# Substitutions in a minibinder against a putative restriction endonuclease domain-containing protein

The starting design was a 67-residue minibinder that lay with its first strand and first helix against a putative restriction endonuclease domain-containing protein from Verrucomicrobiota. Every structure and binding outcome here came from computation, not experiment.

Target sequence: MNALHDLPIIKNQTAFNLARWAELCADPLWTDIEGKIETDRYGQIIMNPPADPAHGGQQADLTLLLSKFAPIGKIIVECPISTSEGVKVPDLVWASKKRFAGIGGKAALTAAPEICIEVLSPSNTRNEIEAKRRLYFAAGASEVWLCERDGHVRFFLKTSPSRAARKSLLCPEMPGKILG

Starting binder: GVQGYFYVEKSGRVKTAYVVADNDDREALRRLLRLFEKTLAKLSGVPEREDMDLRRAIARLRARLAQ

The strand paired with a target strand, binder G4 and F6 making backbone hydrogen bonds to target M47 and I45. From the helix, L35, F36 and L43 covered a hydrophobic patch comprising target L29, I33 and M47, while K38 and K42 formed salt bridges with target E34 and D32.

## Step 1: G4->F and R49->S

With G4->F and R49->S in place, the binder was predicted to underperform the starting design. G4 had paired with target M47, and R49, on the second helix, had met target D27 and L29. The variant could not be placed reliably, leaving the cause open.

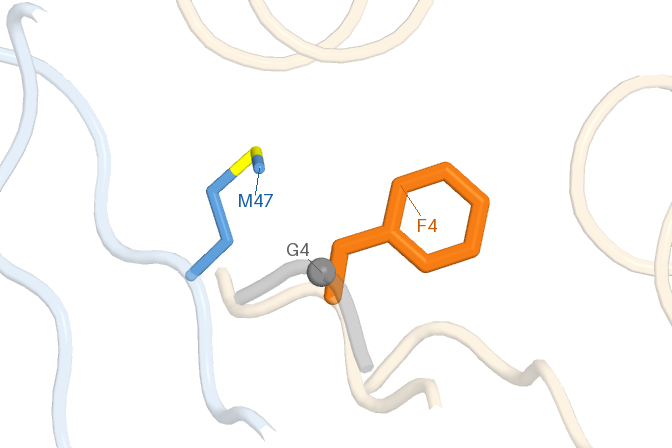
G4->F beside target M47, with the old side chain gray, the new one orange and target residues blue. Throughout, dashed lines are the polar contacts of just the one model drawn; only those that persist from model to model count as bonds in the text.

## Step 2: G4->W and R31->Y

Engineered into the starting design, G4->W and R31->Y loosened predicted binding. R31, on the first helix, had rested against target P50 and D52. No dependable pose emerged, though a bulky ring replacing glycine may have crowded the paired strands.

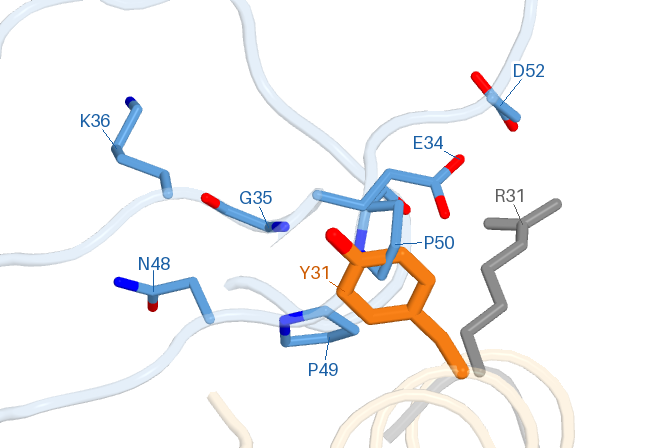
R31->Y laid onto the earlier pose, near target E34, P50 and D52.

## Step 3: F6->I

For F6->I, the computed verdict was favorable, and the variant became the current lead. Like phenylalanine, isoleucine touched target W30 and M47 and paired with target I45, while binder T39 now reached W30 too. Beta-branched residues suit strands, which may explain the gain.

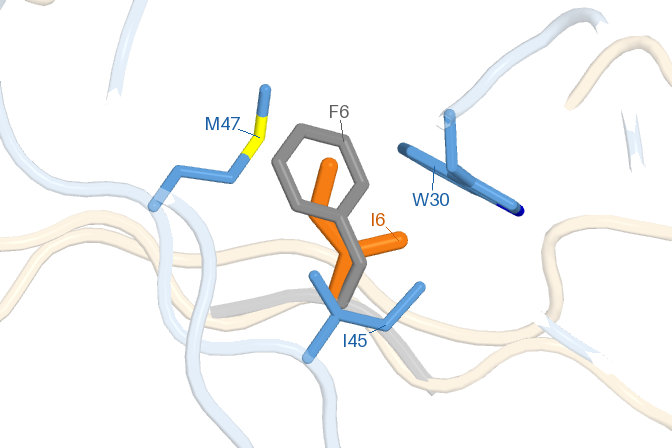
F6->I among target W30, I45 and M47.

## Step 4: R31->S and L35->N

Against the current lead, R31->S and L35->N won on predicted binding by a wide margin, and both were carried forward. Serine traded arginine's contacts with target P50 and D52 for a hydrogen bond to target E34. Asparagine kept leucine's contacts with target I33 and M47 and added a hydrogen bond to the E34 backbone. Compact polar groups seemed to suit this target loop, although strand contacts also shifted and neither substitution was tested alone.

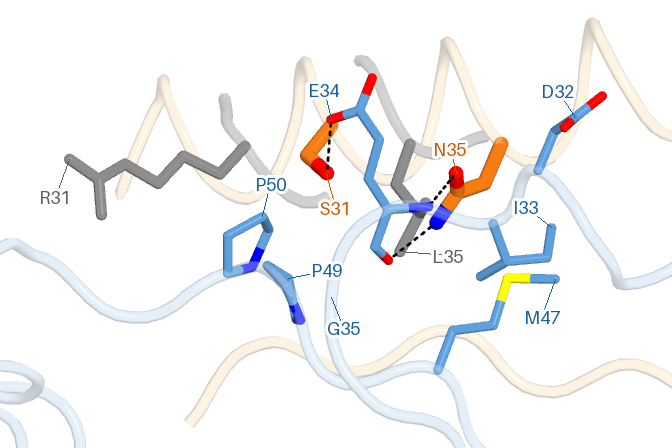
L35->N and R31->S near target I33, E34, M47 and P50.

## Step 5: V2->K and G4->N

When V2->K and G4->N went into the first strand, predicted affinity fell sharply. V2 had only grazed target M47 and P49, and the variant had no trustworthy pose. All three replacements of G4 had now accompanied losses, suggesting little room for a side chain, though none came alone.

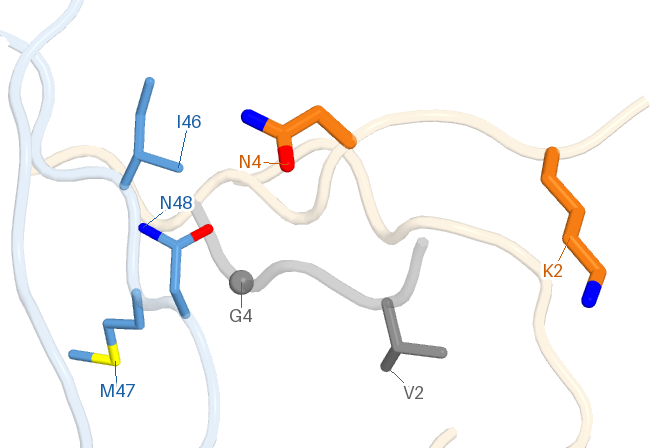
G4->N and V2->K laid onto the earlier pose, beside target I46, M47 and N48.

## Step 6: R34->I and K42->Y

With R34->I and K42->Y in the first helix, the binder was predicted to underperform the current lead. The new residues still touched target E34 and L29, respectively, but the salt bridges to target E34 and D32 disappeared, as did binder K38's bridge. Removing positive charge beside this acidic loop was probably costly.

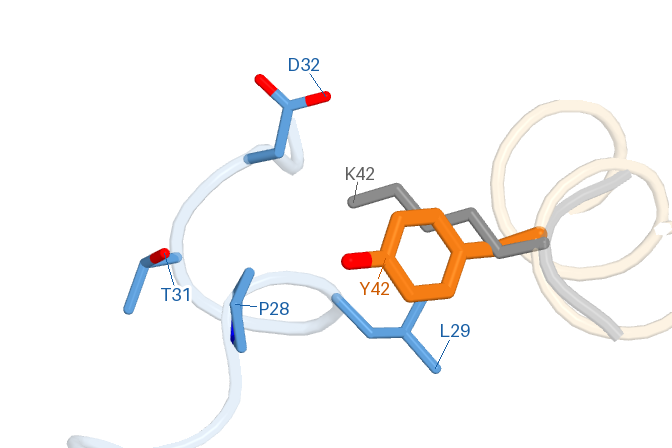
K42->Y beside target P28, L29 and D32.

## Step 7: L32->I

Built into the current lead, L32->I preserved predicted binding, and the lead stayed unchanged. From the first helix, both isomers lay against target M47 and P49, apparently indifferent to branching.

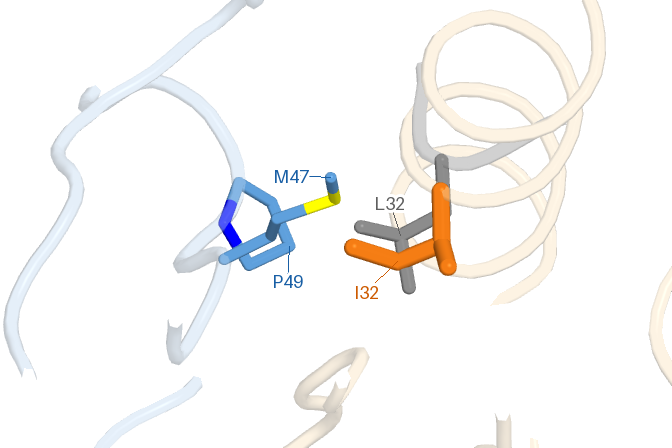
L32->I beside target M47 and P49.

## Step 8: V2->L and K38->R

For V2->L and K38->R, the computed verdict was neutral. Leucine remained as peripheral as valine. Arginine kept lysine's salt bridge to target E34 and hydrogen bond to the target D32 backbone, so either cation seemed adequate.

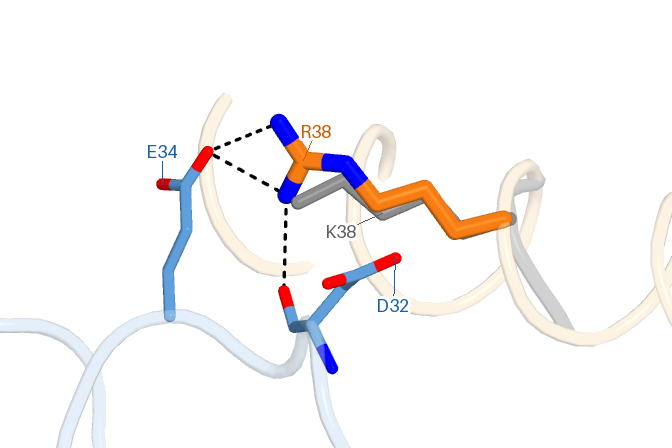
K38->R beside target D32 and E34.

## Step 9: L32->V

Against the current lead, L32->V roughly tied on predicted binding. The shorter valine only brushed target M47 and P49, suggesting that close packing here contributed little.

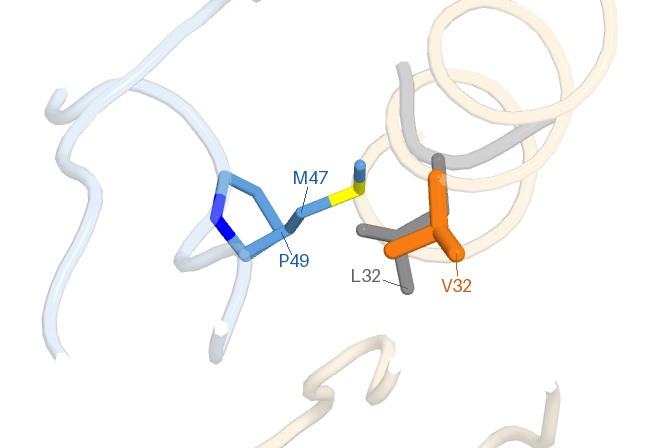
L32->V beside target M47 and P49.

## Step 10: K15->Y, F36->L and K42->R

When K15->Y, F36->L and K42->R went in, predicted affinity dropped steeply. Position 15, on the second strand, lost its faint contact with target A3 and D6, while L36 still met target M47. R42 stayed against target L29 but, despite its charge, lost the bridge to target D32 and the hydrogen bond to the target P28 backbone. Lysine's geometry may matter, although the effects could not be separated.

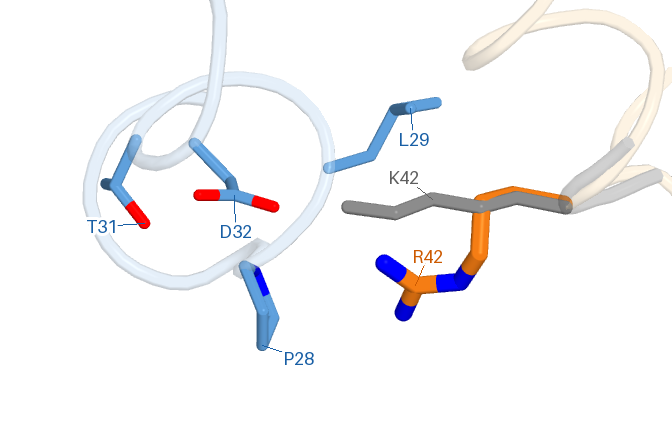
K42->R beside target P28, L29 and D32.

## Step 11: Y5->L, T16->H and N35->A

With Y5->L, T16->H and N35->A in place, the binder fell far behind the current lead in predicted binding. Leucine gave up tyrosine's packing against target Q44 and I46, and histidine lost threonine's hydrogen bond from the second strand to Q44. Alanine could not make asparagine's bond to target E34 and scarcely reached target I33 and M47. Both sheet and helix probably lost grip.

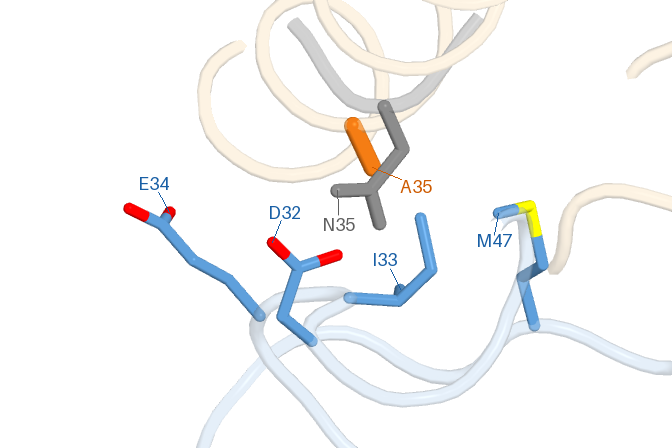
N35->A near target I33, E34 and M47.

## Step 12: K15->R

Introduced into the current lead, K15->R left predicted binding about the same. Where lysine had hardly engaged, arginine hydrogen-bonded to the target A3 backbone, lay against target L4 and L7, and formed a salt bridge with target D6. These added contacts did not explain the tie.

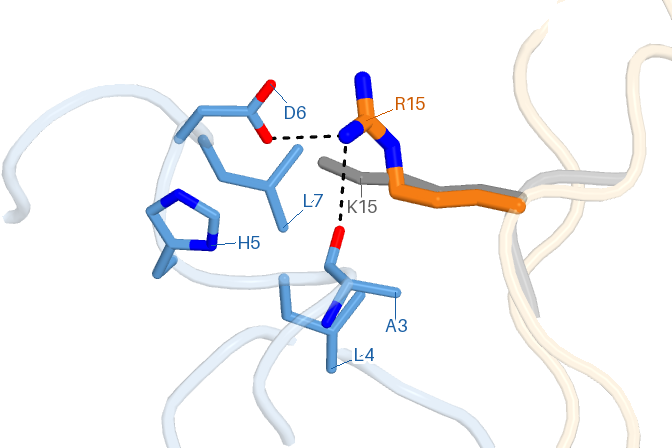
K15->R beside target A3, L4, D6 and L7.

## Step 13: E9->W

For E9->W, the computed verdict was strongly unfavorable. Neither residue at this binder loop position touched the target consistently, so the contacts offered no explanation.

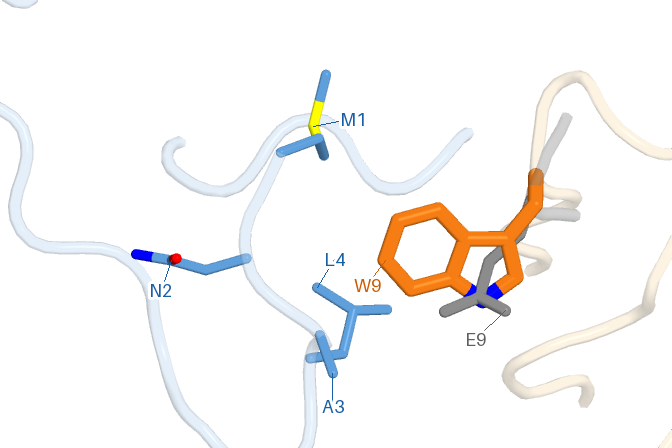
E9->W with target M1, N2, A3 and L4.

## Step 14: Y18->L and N23->D

Against the current lead, Y18->L and N23->D lost on predicted binding. On the second strand, leucine gave up tyrosine's packing and hydrogen bond with target Q44, a plausible cause. Binder loop position 23 only skimmed target S123 either way.

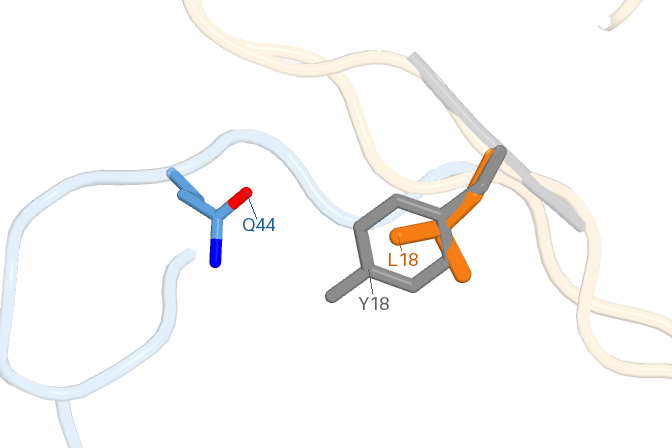
Y18->L beside target Q44.

## Step 15: Y5->W, R13->S and N35->H

When Y5->W, R13->S and N35->H went in, predicted affinity fell a long way. Loop residue R13 had made no lasting contact, whereas Y5 and N35 had sat within the interface. Larger rings may have fitted poorly there, but no reliable pose was available to show it.

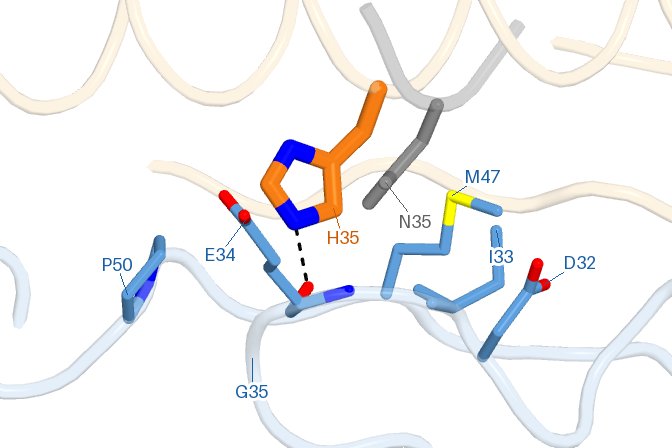
N35->H with target I33, E34 and M47.

## Step 16: A28->Y, R34->N and K42->V

With A28->Y, R34->N and K42->V in the first helix, the binder was predicted to do far worse than the current lead. It adopted a different pose, with position 28 leaving target P49 and position 34 leaving target E34. V42 met target L29, W30 and M47, hydrophobic contacts that apparently could not make up for the lost salt bridges.

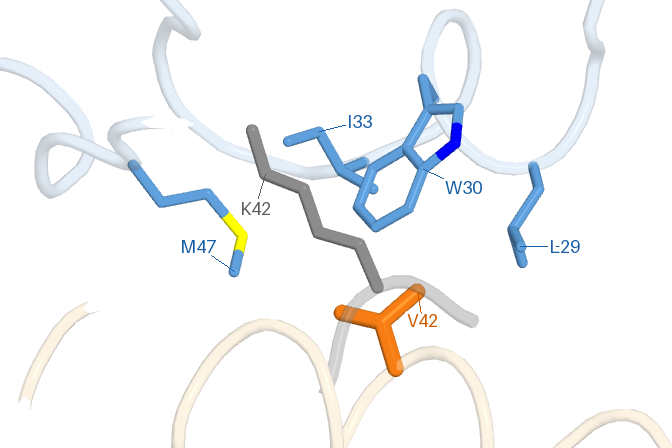
K42->V near target L29, W30, I33 and M47, with the old binder laid onto the new pose.

## Step 17: K15->L, L32->I and D51->T

Engineered into the current lead, K15->L, L32->I and D51->T tightened predicted binding, and all three were kept. L15 settled against target A3 and L7, where lysine had been marginal. I32 retained its contacts with target M47 and P49, and position 51, on the second helix, remained outside the interface. Since L32->I alone had tied, nonpolar packing by L15 was a plausible cause, though D51->T could have contributed.

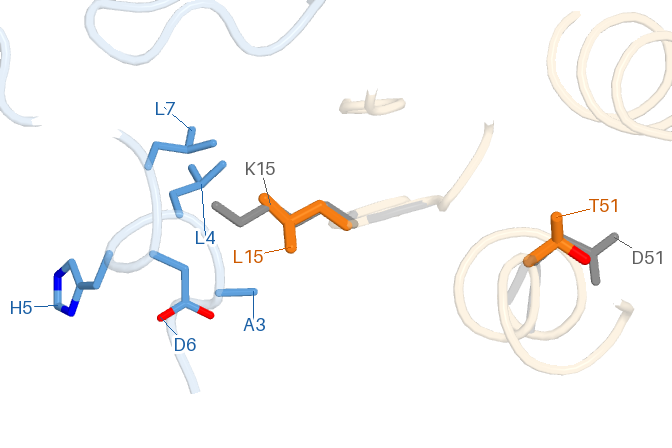
K15->L and D51->T with target A3, L4, D6 and L7.

## What this target wants from a binder

The best design came from step 17 and was predicted to bind far better than the start. It carried F6->I, K15->L, R31->S, L32->I, L35->N and D51->T.

Final binder: GVQGYIYVEKSGRVLTAYVVADNDDREALRSILRNFEKTLAKLSGVPERETMDLRRAIARLRARLAQ

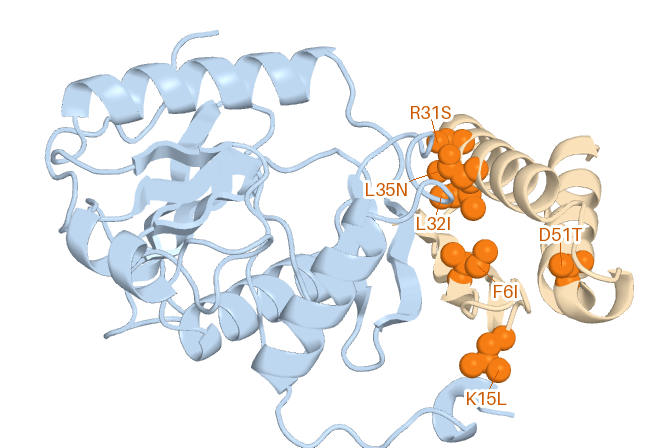
The final complex, with the target pale blue, the binder pale orange and side chains differing from the start as orange spheres.

Along the target strand, the predictions favored backbone pairing through binder G4 and a beta-branched I6, with Y5, T16 and Y18 gathered around target Q44. Leucine at binder position 15 appeared to suit target A3 and L7.

On the binder's first helix, they favored the small hydrogen-bonding pair S31 and N35 facing target E34, positive charges at 34 and 38, and lysine at 42 for target D32. Binder F36 and L43 supplied hydrophobic cover for target M47 and L29, while binder position 32 accepted leucine, isoleucine or valine.

The binder changes to avoid, judged mostly from combined substitutions, were adding a side chain at position 4, replacing Y5, Y18, N35 or K42, and removing the charge at 34. Tryptophan at position 9 carried a large predicted penalty on its own.